# Edits to a nanobody modelled against a Dyadobacter PIN-domain protein

The target is a predicted PIN-domain nuclease from Dyadobacter, a potential toxin-antitoxin system component.

Target sequence: MKLLFDENISYRIVKKLKSSFPDSIHVSHTPLQYASRDRYIWEYAKNKGYIIVTFDEDFKDLADLLSFPPKVILLKTGNCSTNAVARLLLNTLTEITTFNNSGVYGLMEIS

Starting nanobody, numbered sequentially along the chain: QVQLQESGGGLVQAGGSLRLSCAASGNISSFDLMGWYRQAPGKEREFVAAIFWSGDTDYADSVKGRFTISRDNAKNTVYLQMNSLKPEDTAVYYCASIIEDYWGQGTQVTVSS

In silico complex, binder last:
């Protein structure tokens, strides 16, 4: 599973998740510069086979409009620390794995 | 890999028009998000326009209404129609595969007053 973290999540999360999500990246490590438009991130994730991880509900709107791929994990916790986000994803790893393998669901909300 | 070849640059009077072409070869998925950028002397490279595989487009404010990006997916070619050219449009124009971060060699556009 490859996760793509948007700009509202610290790039430092990639290192914290290296053991469980070794191929995951932050948007700052893509060629997408100051293109904050969600559609550019959507197309990058689709093309490269990433799951988008975000706080931004605009990605739910894109998922409804365009359908997966890519799949989206929407964090419904409100803003929280990088350590809290990392812990949440690690504690949810089994459910994320099931979600990744689903041919039916393209959006997972975690709270 | 993607290879990008720009053409169509040149010298033109203010108010004139030019059409740039970018012929692309390589993996077809690399063409999902194509764009044009430009770099004037002494300035950083700046975004001009982008086009998605679907035909949806995005433009820098400075060129909206004057420039039109288009694509021919059968020819793997992207175009930039530049109308109502101004001296401040003078730059080297680069075609790019935005997702793959591949760039053409650039083509010079010079707009004289």
């Amino acid at each position: 599973m490859k996760l793509l973290f948007d700009e509202n999540i610290s790039y430092r999360i990639v290192k914290k998740l290296k053991s469980s999500f070794p191929d995951s990246i932050h948007v700052s490590h893509t060629p997408l510069q100051y293109a904050s438009r969600d559609r550019y991130i959507w197309e990058y994730a689709k093309n490269k086979g990433y799951i988008i991880v975000t706080f931004d509900e605009d990605f739910k709107d894109l998922a409804d409009l365009l359908s997966f791929p890519p799949k989206v994990i929407l964090l419904k916790t409100g803003n929280c620390s990088t350590n809290a986000v990392a812990r949440l994803l690690l504690n949810t790893l089994t459910e994320i794995t099931t979600f990744n393998n689903s041919g039916v669901y393209g959006l997972m909300e975690i709270s | 890999q993607v290879q990008l070849q720009e053409s169509g640059g040149g010298l033109v009077q203010a108010g004139g028009s030019l059409r740039l072409s970018c012929a692309a070869s390589g993996n077809i998925s690399s063409f999902d998000l194509m764009g044009w950028y430009r770099q004037a002397p002494g300035k950083e490279r700046e975004f001009v326009a982008a086009i998605f595989w679907s035909g949806d487009t995005d433009y820098a404010d400075s060129v909206k209404g004057r420039f039109t990006i288009s694509r021919d997916n059968a020819k793997n070619t992207v175009y930039l129609q530049m109308n109502s050219l101004k001296p401040e449009d003078t730059a080297v124009y680069y075609c790019a595969s935005i997702i793959e971060d591949y760039w053409g060699q650039g083509t010079q556009v010079t707009v004289s007053s």

Every structure and binding outcome here is a computed prediction, and none has been measured.

(1) The binder receives serine in place of Leu33 and glutamate in place of Asp58. The predicted outcome is a large decline in binding. In the parent sequence, Leu33 in CDR1 rests on the target's Tyr40, while Asp58 in CDR2 hydrogen-bonds to that tyrosine and forms a salt bridge with the target's Arg37. The candidate has no reliable pose, and either edit could be responsible.

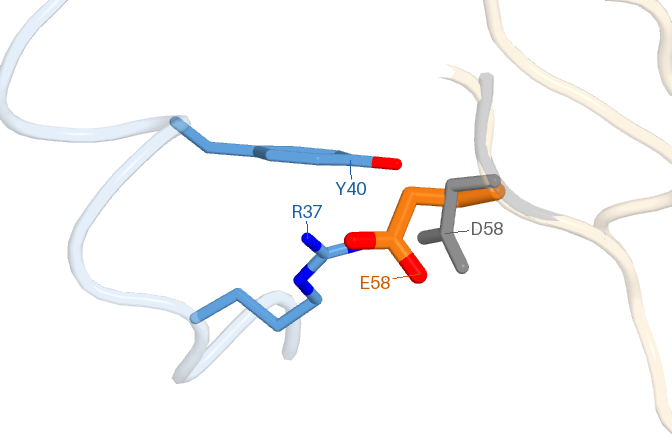
Glutamate in place of Asp58, overlaid on the parent's pose near target Arg37 and Tyr40, with the old side chain gray, the new one orange and target residues blue. Dashes in these pictures mark polar contacts in a single prediction; only those that persist from model to model count as bonds in the text.

(2) With tyrosine in place of both Ala50 and Asp101, the candidate is predicted to bind far more weakly than the parent sequence. Ala50 in CDR2 lies against the target's Tyr40, and Asp101 in CDR3 against its Pro31. Aromatic rings may crowd either spot, but the candidate cannot be placed well enough to tell.

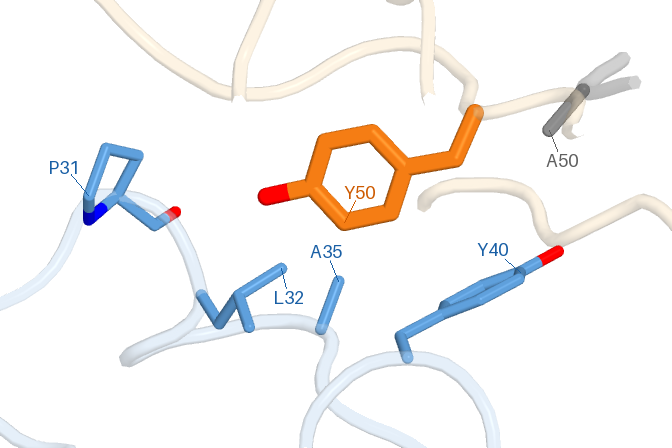
Tyrosine in place of Ala50, with target Pro31, Leu32, Ala35 and Tyr40.

(3) Once leucine stands in place of Ile99, expected affinity is lower. This CDR3 isoleucine sits against Tyr44 and Asn47 on a target helix. Leucine is equally large and hydrophobic but branches farther from the backbone. Its placement is uncertain, so the contacts do not explain the loss.

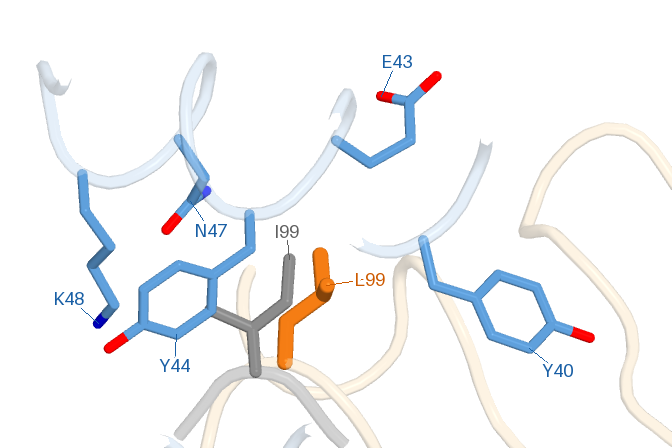
Leucine in place of Ile99, with target Tyr40, Glu43, Tyr44, Asn47 and Lys48.

(4) Glutamate in place of Asp56 and glutamine in place of Glu100 bring a decline in predicted binding. Asp56 in CDR2 forms a salt bridge with the target's Arg39, and Glu100 in CDR3 with its Lys48. The first edit keeps the charge and the second removes it. Losing the attraction to Lys48 is a plausible cause, though the edits are not separated and the modelled complex is unreliable.

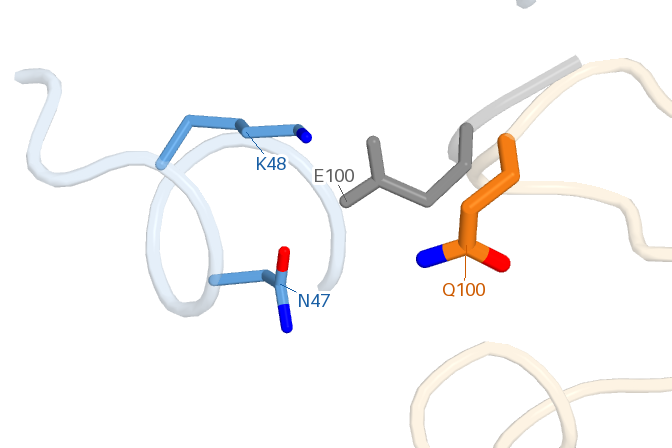
Glutamine in place of Glu100, with target Asn47 and Lys48.

(5) The candidate with tyrosine in place of both Ser30 and Asp32 is modelled as a much weaker binder than the parent sequence. In CDR1, Asp32 hydrogen-bonds to the target's Asn47, which Ser30 only grazes. Bulky rings may disrupt this polar contact, but no dependable pose emerges.

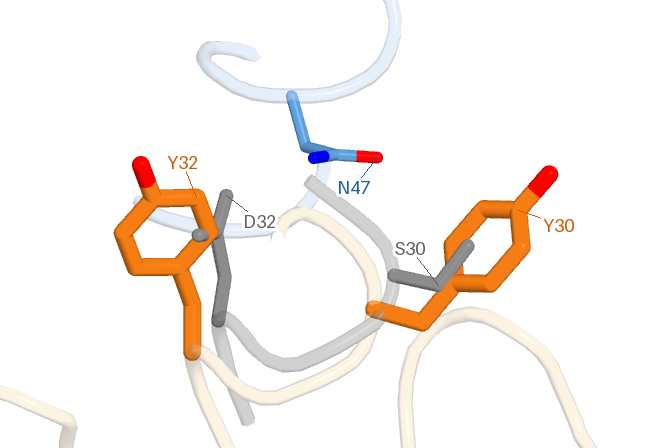
Tyrosines in place of Ser30 and Asp32, with target Asn47.

(6) With valine in place of Leu33, predicted affinity falls. Valine is still hydrophobic but is shorter, and may fit less well against the target's Tyr40. The candidate's position on the target is unresolved, so this remains an inference.

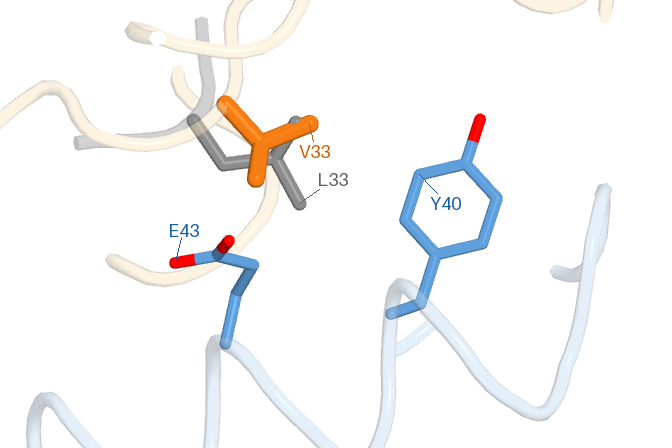
Valine in place of Leu33, with target Tyr40 and Glu43.

(7) The edit is glycine in place of Asp101, and the predicted outcome is an improvement. Aspartate lies against Pro31 in a target loop, whereas glycine hardly reaches it. The gain may come from removing bulk and charge beside a nonpolar ring, or from a more flexible CDR3 backbone. This candidate becomes the parent sequence.

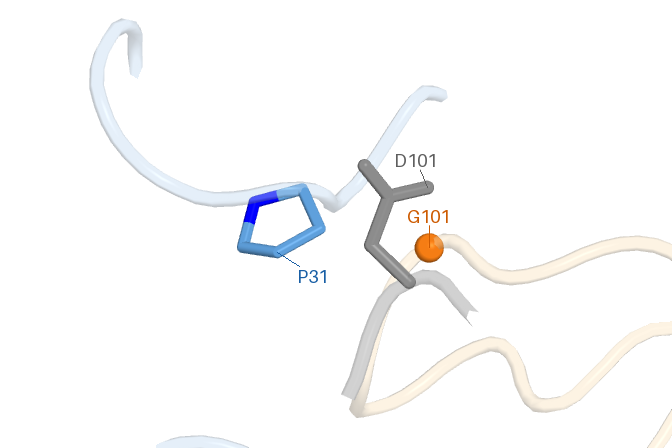
Glycine in place of Asp101, with target Pro31.

(8) Carrying tyrosine in place of Ser29 and asparagine in place of Leu33, the candidate is expected to bind far less tightly than the parent sequence. Ser29 in CDR1 makes a backbone hydrogen bond with the target's Asn47, which a different side chain could in principle preserve. Asparagine puts a polar amide where leucine meets the target's Tyr40. That edit is the likelier cause, but there is no credible pose to support this.

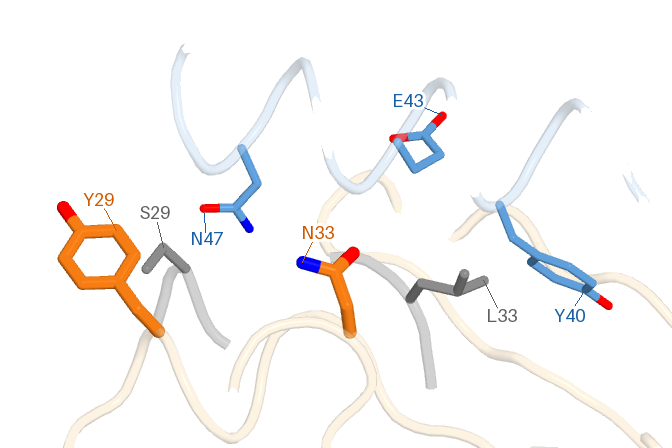
Tyrosine in place of Ser29 and asparagine in place of Leu33, with target Tyr40, Glu43 and Asn47.

(9) Once glutamate stands in place of Gly101, computed affinity is much lower. The edit returns a negative charge to the space beside the target's Pro31, on a longer side chain than the original aspartate. The pose is uncertain, but the result suggests little room there.

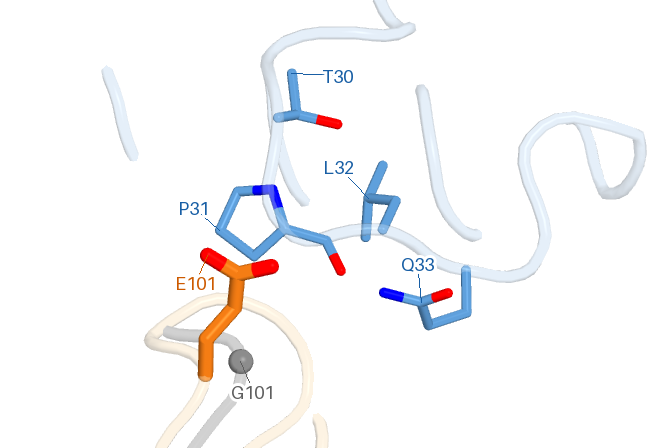
Glutamate in place of Gly101, overlaid on the parent's pose near target Thr30, Pro31, Leu32 and Gln33.

(10) Aspartate in place of Glu100 improves predicted binding. Both acids form a salt bridge with the target's Lys48, so the contacts alone do not explain the gain. The shorter side chain may hold the same pairing with less flexibility to lose. The edit joins Gly101 in the parent sequence.

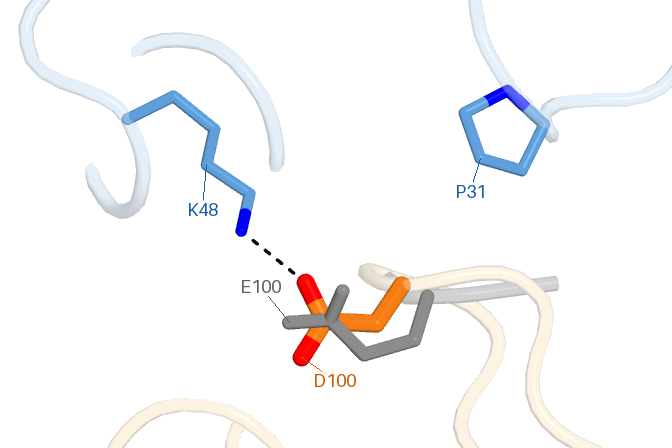
Aspartate in place of Glu100, with target Pro31 and Lys48.

(11) The candidate with lysine in place of Asp100 is predicted to bind far more weakly than the parent sequence. A positive charge replaces the acid that pairs with the target's Lys48, probably turning attraction into repulsion. No reliable complex is obtained.

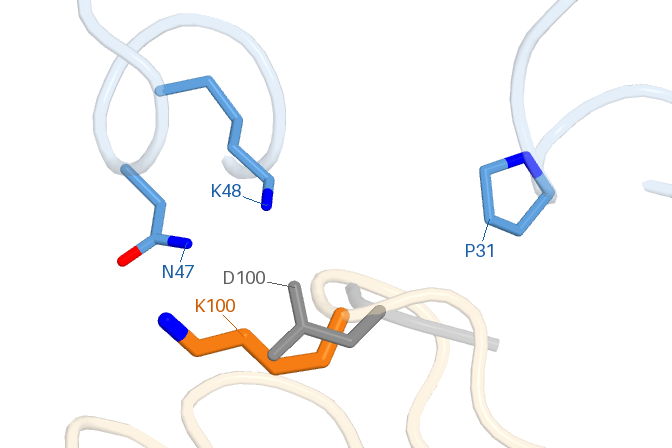
Lysine in place of Asp100, with target Pro31, Asn47 and Lys48.

(12) With histidine in place of Ser29, expected affinity is about the same. The hydrogen bond to the target's Asn47 persists, consistent with its running through the backbone. Elsewhere, the binder's Ile99 loses a contact it has in the parent with the target's Glu43, at no evident cost. The parent sequence keeps serine.

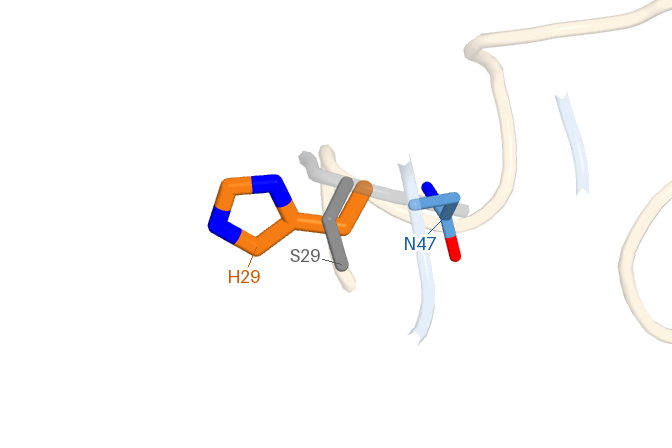
Histidine in place of Ser29, with target Asn47.

(13) The edits are valine in place of Ala50 and glutamine in place of Phe52, and predicted binding declines sharply. Ala50 now only brushes the target's Tyr40, while Phe52 in CDR2 spreads across the target's Arg39, Tyr40 and Glu43. Losing that broad aromatic face may matter most, though valine could also crowd the site. The candidate's placement is too doubtful to decide.

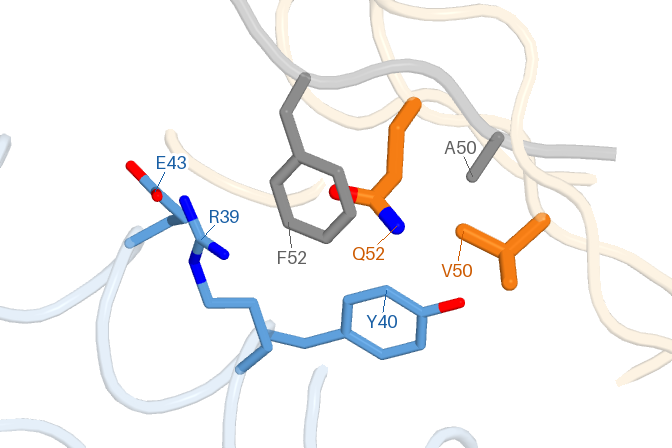
Valine in place of Ala50 and glutamine in place of Phe52, with target Arg39, Tyr40 and Glu43.

(14) With glutamate in place of Phe52 and arginine in place of Thr57, the candidate is modelled as far weaker than the parent sequence. Thr57 in CDR2 has no consistent contact with the target. Glutamate removes the ring at position 52 and brings a negative charge toward the target's Glu43. This could account for the loss, but the edit is not isolated and the pose is unresolved.

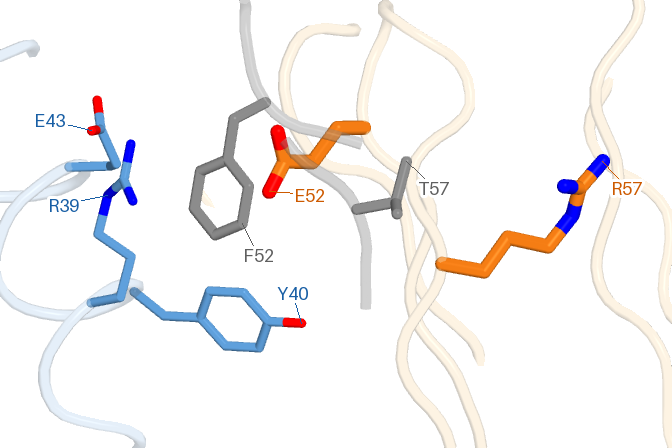
Glutamate in place of Phe52 and arginine in place of Thr57, with target Arg39, Tyr40 and Glu43.

(15) Once glutamate stands in place of Asp56 and leucine in place of Ile99, predicted affinity is higher. Glu56 keeps the salt bridge with the target's Arg39, and Leu99 meets the target's Glu43, Tyr44 and Asn47 as isoleucine does. The unchanged partners do not explain the gain, and neither edit can be credited alone. Both appear in weaker candidates above (3 and 4), which suggests that their effects depend on the surrounding sequence, now including Asp100 and Gly101. Both enter the parent sequence.

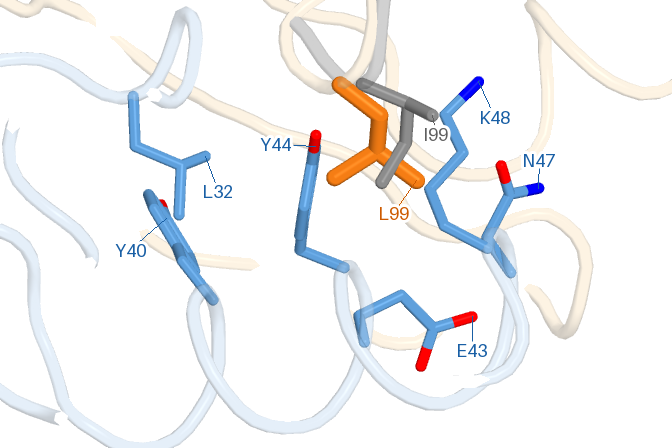
Leucine in place of Ile99, with target Leu32, Tyr40, Glu43, Tyr44, Asn47 and Lys48.

(16) Valine in place of both Ile98 and Leu99 causes a large decline in predicted binding. Position 98 in CDR3 only skims the target's Pro31 and Leu32, before and after. Val99 still meets the target's Tyr44 and Asn47 but no longer reaches Glu43. The smaller side chains may fill the interface less well, although candidate 12 shows that this contact can be lost without a clear penalty.

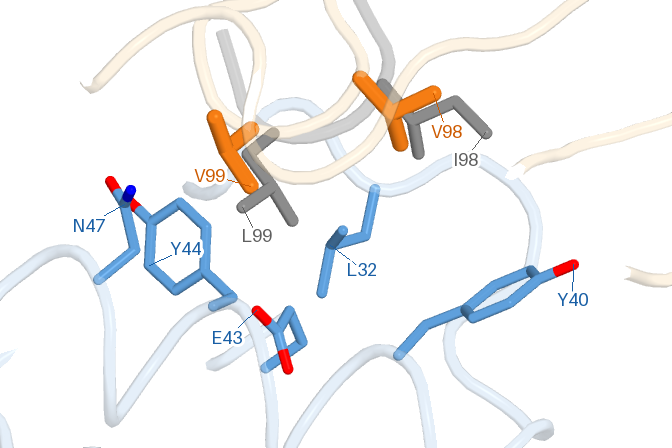
Valines in place of Ile98 and Leu99, with target Leu32, Tyr40, Glu43, Tyr44 and Asn47.

(17) The candidate with proline in place of Leu33 is expected to bind much more weakly than the parent sequence. Proline still lies against the target's Tyr40, but the binder's Ser29 and Asp32 lose their hydrogen bonds to the target's Asn47, suggesting that its rigid backbone reshapes CDR1. Asp32 also moves away from the target's like-charged Glu43, and framework Phe47 gains contact with the target's Arg37, but these shifts evidently do not compensate.

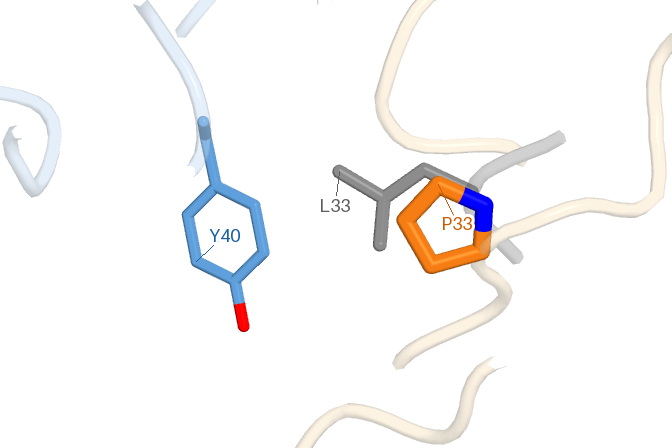
Proline in place of Leu33, with target Tyr40.

(18) With valine in place of Gly101, computed affinity is far lower. Valine makes fuller contact with the target's Pro31, while the binder's Leu99 loses touch with the target's Glu43. Added bulk may displace CDR3, which fits glycine outperforming aspartate and glutamate here too.

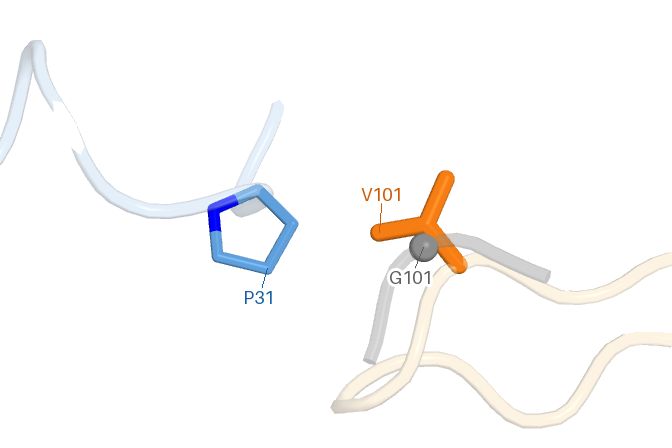
Valine in place of Gly101, with target Pro31.

(19) The edit is methionine in place of Leu33, and the predicted outcome is a steep decline. Methionine keeps contact with the target's Tyr40, but the binder's Phe52 no longer lies against the target's Glu43, and Asp32 also moves away from that residue. Together with the valine and proline results, this suggests that leucine's shape matters beyond its hydrophobicity.

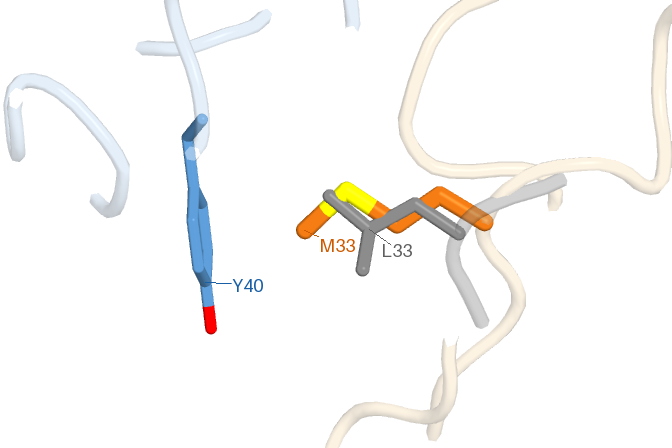
Methionine in place of Leu33, with target Tyr40.

The best design is candidate 15, which carries Glu56, Leu99, Asp100 and Gly101. It is predicted to bind far better than the starting nanobody, with a confidently modelled interface.

Final sequence: QVQLQESGGGLVQAGGSLRLSCAASGNISSFDLMGWYRQAPGKEREFVAAIFWSGETDYADSVKGRFTISRDNAKNTVYLQMNSLKPEDTAVYYCASILDGYWGQGTQVTVSS

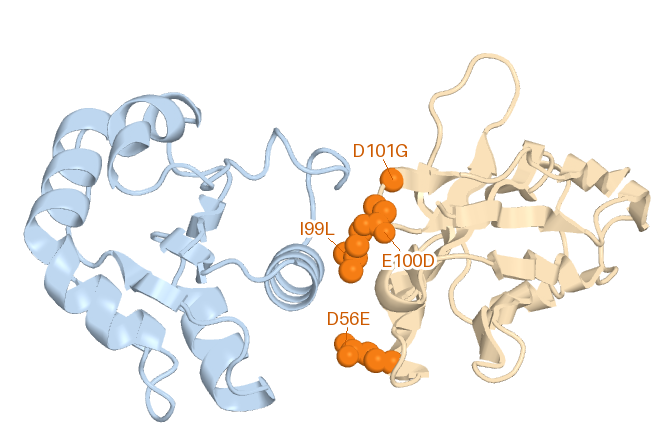
The whole final complex, with the target pale blue, the binder pale orange and the side chains that differ from the start as orange spheres.

The predictions favor a hydrophobic center on the target's helical face from Arg39 to Lys48, flanked by acids. The binder's Leu33, Phe52 and framework Phe47 gather around the target's Tyr40, and Leu99 covers its Glu43, Tyr44 and Asn47. Leucine fares best of the residues tried at position 33. An aromatic ring at 52 and leucine or isoleucine at 99, depending on context, also appear suitable, although the evidence there comes largely from paired edits.

Around this center, the binder's Glu56, Asp58 and Asp100 pair with the target's Arg39, Arg37 and Lys48 respectively, and Asp58 also hydrogen-bonds to the target's Tyr40. CDR1 holds the target's Asn47 through Asp32 and a backbone bond at position 29, where serine and histidine serve about equally. The predictions argue against a positive charge at binder position 100, against reshaping position 33, and against adding a side chain at 101, where glycine leaves room beside the target's Pro31.